# Shaping a minibinder against TsaE

Our target is TsaE of Flavobacterium kingsejongi, a protein involved in making the tRNA modification threonylcarbamoyladenosine. The site we approach consists mostly of loops.

Target sequence: MEIEFRLDTITKVADQIIANHPKKIILFHGPMGVGKTTLIKALTKALGVTDATSSPTFSLVNEYQTKDNGTIYHFDLYRLQKEEEAYDMGIDEYLYSDEICLIEWPEKIPNLIPEDHTTITLKITTDNQRYLLMK

Starting binder, 78 residues: GIEAIRRRAIELARSGEKPRELYDYLNAIEEAFKNDRARFASLIQIVIDLIADERISPSIRAFLARNLPELQKQAARQ

Structure prediction before any mutation:
């Protein structure tokens, strides 16, 4: 699936991603400032997340609860220095939990990513326009 | 008290076998102290002391150091 879009239409993009039946593990690639976190926020809302979130300082994961008692995990691995740090925190417990995992900077953990995943790549095309490739 | 928390944090950090136990403990203290400026400042000092402790593995100390600014930022919001 390929989408050209503006950031102000990101809610529609989130709906299109969901309609294309992504895997539980979703990887987000793209440069800083491209809109990965903005898209993830739109996705969590579309998936029924309530706004009751906790973001512990010494964690790689933000945990979200949906209204049907489901869980969504969001990983921002930008500050990860070594892949073993993620392993030491038990990232595998989240990745194999059968819950949705939204992962920014997945290239930081190339050996820990499950084979069964969806990849979303974002690129800047013009000032306010983005390109999304979902595989 | 604070000294018991400090001793437990040091014990968890120096054991080194399960870094997640240390991080879960620090996160629990962060939550417990979030509305108490003096106790939150004590948590920040404990983390600073762990970063400086040469008996703690470099990877744990580096992770704490990279996340310390976010903890300090939260203290400023109080």
């Amino acid at each position: 699936m390929e989408i050209e879009f503006r950031l102000d239409t990101i809610t529609k993009v989130a709906d299109q991603i969901i309609a294309n039946h992504p895997k539980k593990i979703i990887l987000f690639h793209g440069p800083m400032g491209v809109g990965k976190t903005t898209l993830i926020k739109a996705l969590t809302k579309a998936l029924g997340v309530t706004d009751a979130t906790s973001s512990p300082t010494f964690s790689l994961v933000n945990e979200y609860q949906t209204k049907d008692n489901g869980t969504i995990y969001h990983f921002d691995l930008y500050r990860l220095q070594k892949e073993e740090e993620a392993y030491d925190m038990g990232i595998d417990e989240y990745l194999y939990s059968d819950e949705i995992c939204l992962i920014e900077w997945p290239e930081k953990i190339p050996n820990l990513i499950p084979e069964d995943h969806t990849t979303i790549t974002l690129k800047i095309t013009t000032d306010n326009q983005r390109y999304l490739l979902m595989k | 008290g604070i000294e018991a928390i400090r001793r437990r944090a040091i014990e968890l950090a120096r054991s080194g076998e399960k870094p997640r136990e240390l991080y879960d403990y620090l996160n629990a203290i962060e939550e417990a102290f979030k509305n108490d400026r003096a106790r939150f400042a004590s948590l920040i000092q404990i983390v600073i002391d762990l970063i400086a402790d040469e008996r703690i593995s470099p990877s744990i100390r580096a992770f704490l150091a990279r996340n310390l600014p976010e903890l300090q930022k939260q203290a400023a919001r109080q």

Each step makes replacements in the working design, our best binder so far. All structures and outcomes here are computed predictions about the interface, not measurements. Residues belong to the binder unless marked as the target's.

## Helix 2 and its neighbours

How does N27Y/E30H/N67Y alter the interaction? It is predicted to be greatly diminished. On helix 2, N27 and E30 hydrogen-bond to the backbone of target F58 and T57, respectively; on helix 4, N67 bonds to target R79. Rings may be too bulky here, but the variant cannot be placed reliably, so its contacts are unknown.

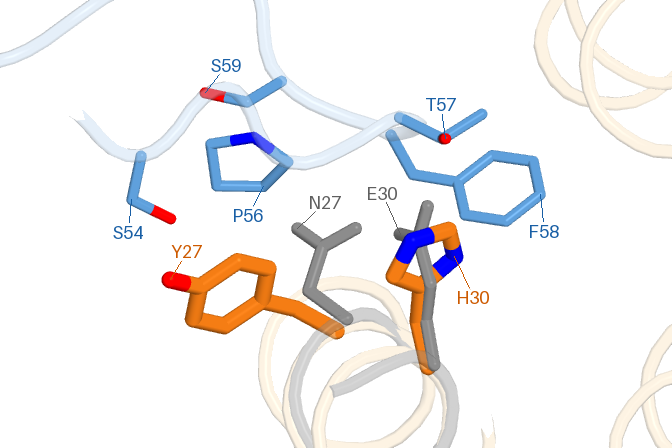
N27Y/E30H overlaid on the earlier pose near target T57 and F58, with old side chains gray, new ones orange and target residues blue. The close-ups each come from a single predicted structure, whose polar contacts are dashed; some don't hold up in repeat predictions, and the text doesn't count them.

Is it true that L26V/N27L/N67E binds about as well as the working design? No, predicted binding is far worse, with no dependable pose. All three original residues touch target F58, and leucine cannot supply the side-chain hydrogen bond of an asparagine.

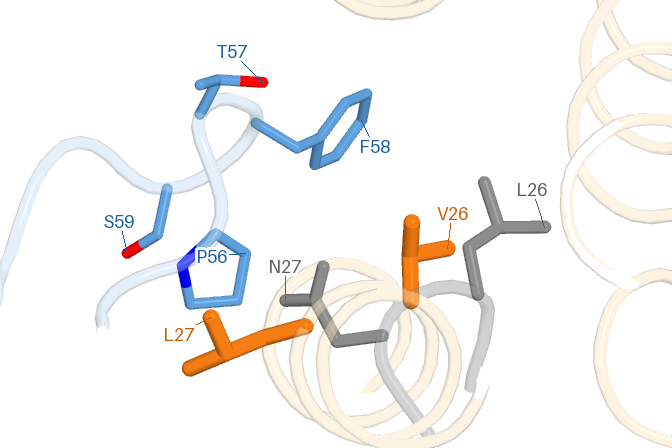
N27L and L26V beside target P56, T57 and F58.

Would P19N/R20Q/L64K be a stronger or weaker candidate? Much weaker, the prediction suggests, and its placement is uncertain. P19 rests against target D88, R20 pairs with target E93, and L64 meets target F58. Losing a salt bridge and putting a charge beside that ring could both hurt.

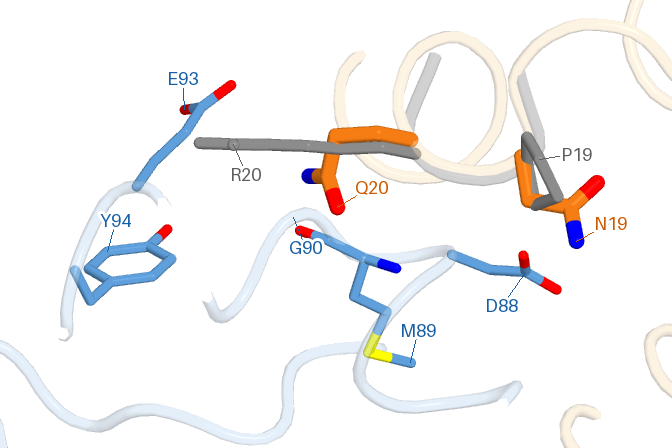
R20Q and P19N on the earlier pose, near target D88, E93 and Y94.

Does R20A/V47A/N67F improve complementarity? No, modelled binding worsens sharply, and no clear arrangement emerges. Alanine cannot keep R20's salt bridge, while V47, on helix 3, and N67 both border target F58. Shrinking one and enlarging the other may distort its pocket.

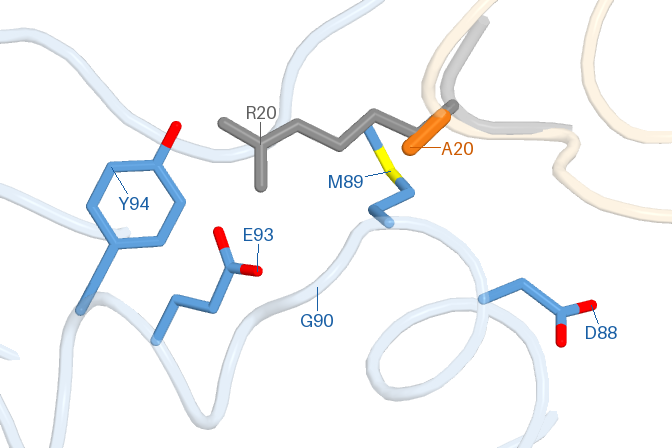
R20A near target M89, E93 and Y94.

## Helix 4 and the pocket around target F58

What does R20V/F63W/R66H do to the interaction? The predicted interaction is enhanced, and this becomes the working design. The binder shifts, giving up the salt bridges from R20 and R66 to target E93 and E85; V20 only grazes target R79. Where F63 touched target F58 and M89, W63 lies against target F58, D76, Y78 and R79 and hydrogen-bonds to the backbone of that F58. H66 meets target M32 and Y78 and bonds to target D76.

Elsewhere, Y23 leaves target F58 and M89 for target R79. Rings that both pack and hydrogen-bond seem to suit this mixed surface, though we cannot credit any one replacement.

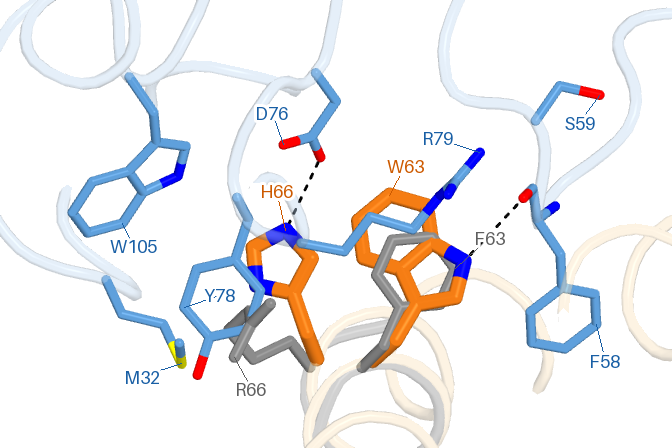
F63W and R66H, with the old binder laid onto the new pose, among target M32, F58, D76, Y78 and R79.

N27V/E30L/V47Y binds about as well as this new working design: true or false? False; it is expected to bind far worse, and has no trustworthy pose. Valine and leucine cannot reproduce the hydrogen bonds from N27 and E30 to target loop residues 57–59, and tyrosine may crowd target F58.

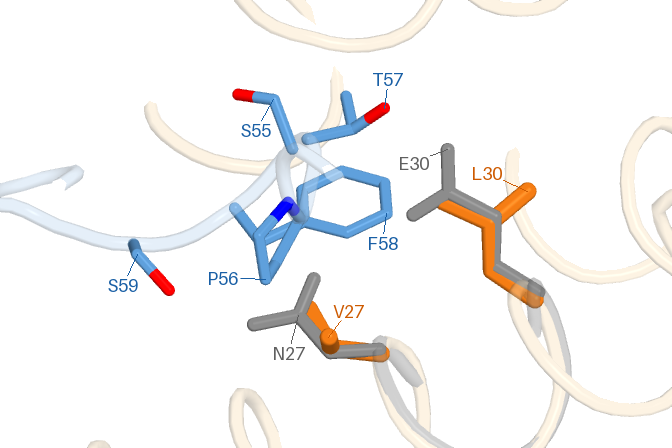
N27V and E30L on the earlier pose, facing target T57, F58 and S59.

Is E30V/L64R/L71M a stronger or weaker prospect? Far weaker, by prediction, with its position unresolved. E30 bonds to target T57, and both leucines touch target F58. Removing a polar partner while adding charge to a greasy pocket plausibly mismatches both surfaces.

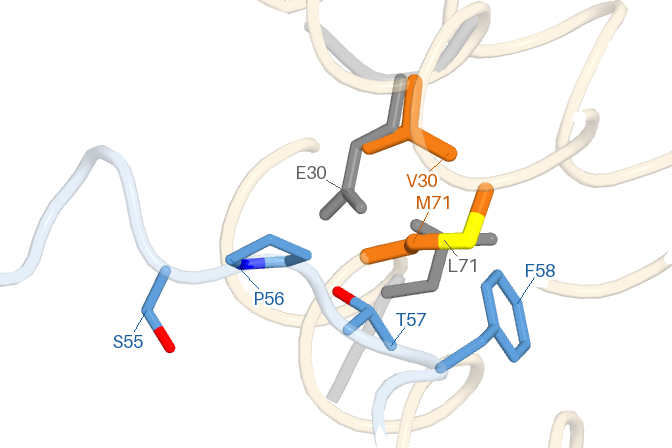
E30V and L71M on the earlier pose, beside target T57 and F58.

Does L26F/H66F/L71F make a better fit? No, computed binding falls steeply, leaving no credible pose. Phenylalanines may overfill the space the leucines occupy around target F58, and F66 cannot offer H66's hydrogen bond to target D76.

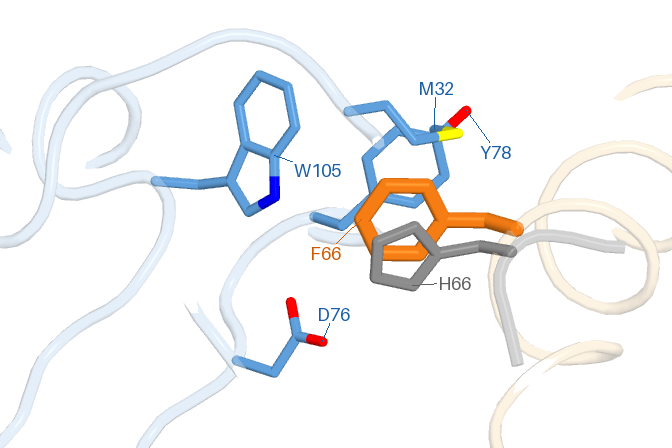
H66F on the earlier pose, among target M32, D76 and Y78.

How does N27S/A62R/L64I change things? The modelled interaction is greatly diminished, and the new contacts cannot be read. Serine may be too short for N27's bonds to the target loop. Arginine adds bulk where A62 just brushes target Y78, and isoleucine reshapes the surface facing target F58.

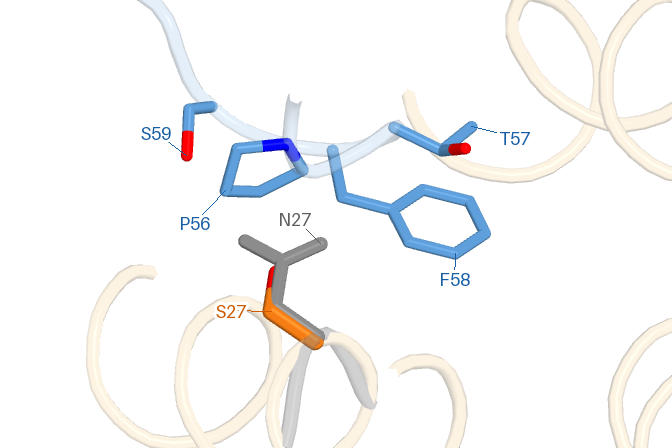
N27S on the earlier pose, beside target residues P56 to S59.

## Along the length of helix 4

Does E30R/H66N/E70L bind about as well as the working design? No, it is predicted to bind far worse and finds no convincing placement. Leucine cannot keep E70's salt bridge to target K41, arginine reverses the charge beside target T57, and asparagine lacks the ring that H66 sets against target M32 and Y78.

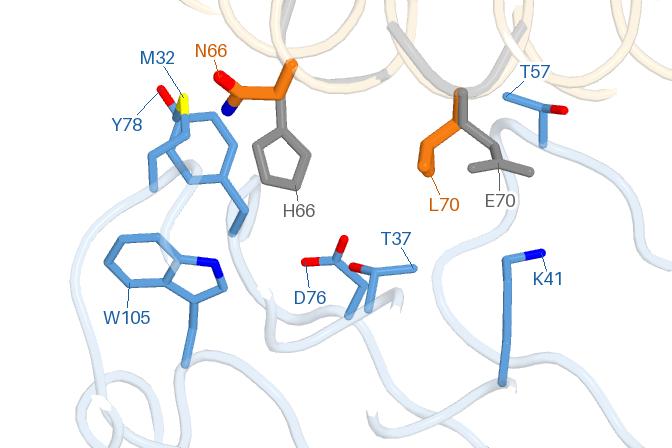
H66N and E70L on the earlier pose, near target K41, D76 and Y78.

Would V47A/E70D/K73M make a stronger or weaker candidate? Much weaker, it seems from the prediction, which settles on no pose. Alanine offers target F58 less surface than V47, and aspartate may fall short of target K41. K73 hardly reaches target T38, so its contacts explain little.

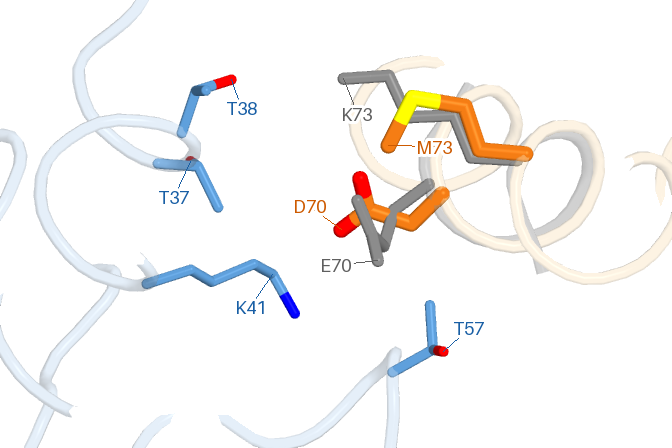
E70D and K73M on the earlier pose, near target T38 and K41.

Does S59M/W63Y/N67A improve complementarity? Yes, predicted binding improves, and we carry all three forward. M59 rests against target Q81, where the binder's serine made a hydrogen bond. Y63 stays against target F58, Y78 and R79, now bonding to that arginine instead of the loop backbone. A67 keeps N67's contact with target F58 but leaves target T57.

Meanwhile, H66 reaches target W105 and K73 bonds to target T38, while N27 loses its bond to target S59 and V47 leaves target F58. Smaller side chains at 63 and 67 may let helix 4 settle better, but their effects are not isolated.

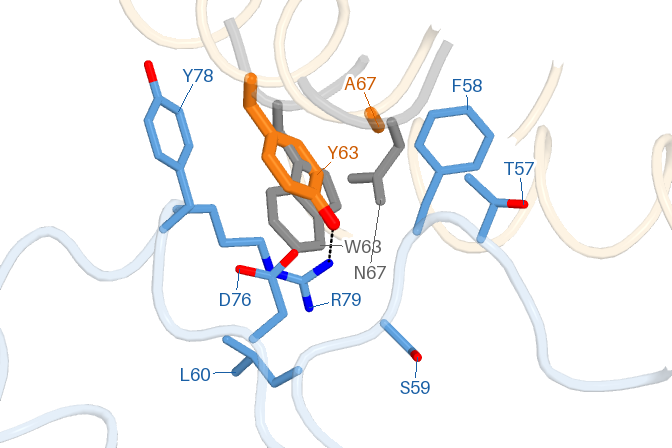
W63Y and N67A among target T57, F58, Y78 and R79.

## Where helices 2 and 4 meet the target's loops

How does N27F/E30F/Y63W affect the interaction? It is greatly diminished in the prediction, with no reliable geometry. Tryptophan fitted earlier between target F58 and R79, so suspicion falls more on the phenylalanines, which cannot make the loop hydrogen bonds of N27 and E30.

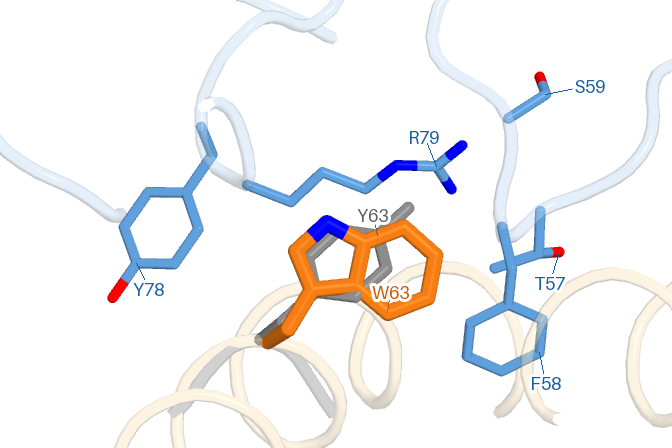
Y63W on the earlier pose, beside target F58, Y78 and R79.

True or false: Y23D/L26Y/A62I and the working design bind about equally? False; expected binding is far worse and the pose doubtful. Aspartate could attract target R79, but removes the ring Y23 lays against it. The larger Y26 and I62 may crowd target F58 and Y78.

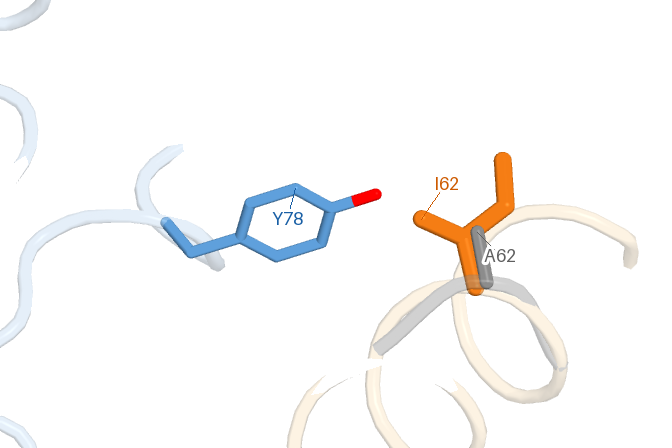
A62I on the earlier pose, next to target Y78.

Should we expect N27D/A62G/Y63E to be stronger or weaker? Far weaker, as modelled, with no secure placement. Glutamate removes Y63's aromatic packing, glycine may loosen helix 4, and aspartate brings charge to the target backbone that N27 holds.

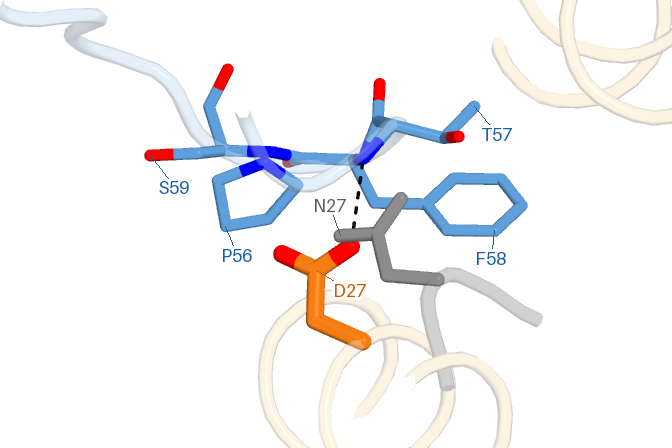
N27D beside target P56, T57 and F58.

Does N27D/E70D/K73R improve the fit? No, predicted binding worsens, so we keep the working design. D27 preserves N27's loop contacts and adds a backbone bond to target S59, while Y63 gains one to target F58. However, D70 loses the salt bridge to target K41, and R73 loses the hydrogen bond to target T38. These losses may outweigh the gains. Since D27 can sit on the loop here, the previous step's larger drop probably owes more to A62G/Y63E.

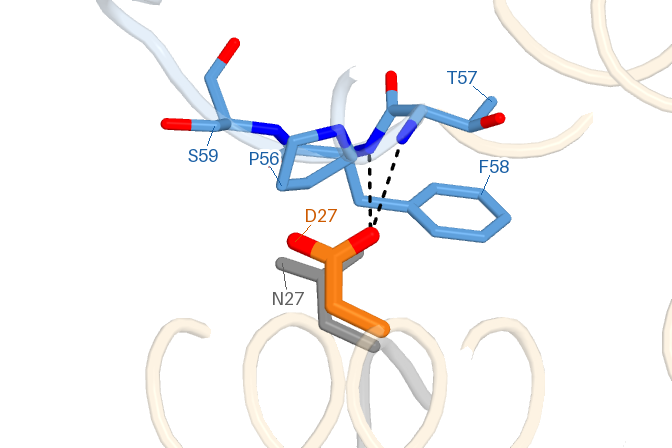
N27D alongside target T57, F58 and S59.

## The whole interface

The best design combines R20V/S59M/F63Y/R66H/N67A and is predicted to bind far better than the starting binder.

Final sequence: GIEAIRRRAIELARSGEKPVELYDYLNAIEEAFKNDRARFASLIQIVIDLIADERISPMIRAYLAHALPELQKQAARQ

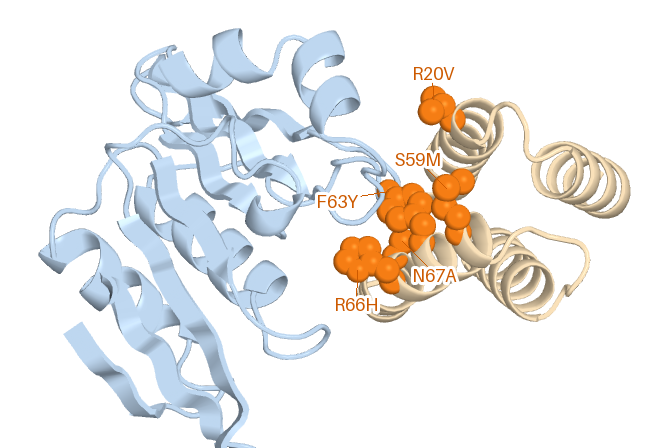
The final complex, with the target pale blue, the binder pale orange and side chains that differ from the start as orange spheres.

What, then, does TsaE want? The predictions favor a snug, largely nonpolar pocket for target F58, lined by L26, Y63, L64 and a small A67, with N27 and E30 hydrogen-bonding to the same loop. They favor rings with polar groups nearby: Y23 and Y63 against target R79, and H66 bonding to target D76 amid target M32, Y78 and W105. At the edges, M59 meets target Q81, E70 has the length to reach target K41, and K73 bonds to target T38.

Because the replacements come in groups, these individual preferences remain inferences. Still, the predictions argue against greasy side chains at 27 and 30, charge at 64, larger rings at 26, and a shortened or uncharged side chain at 70.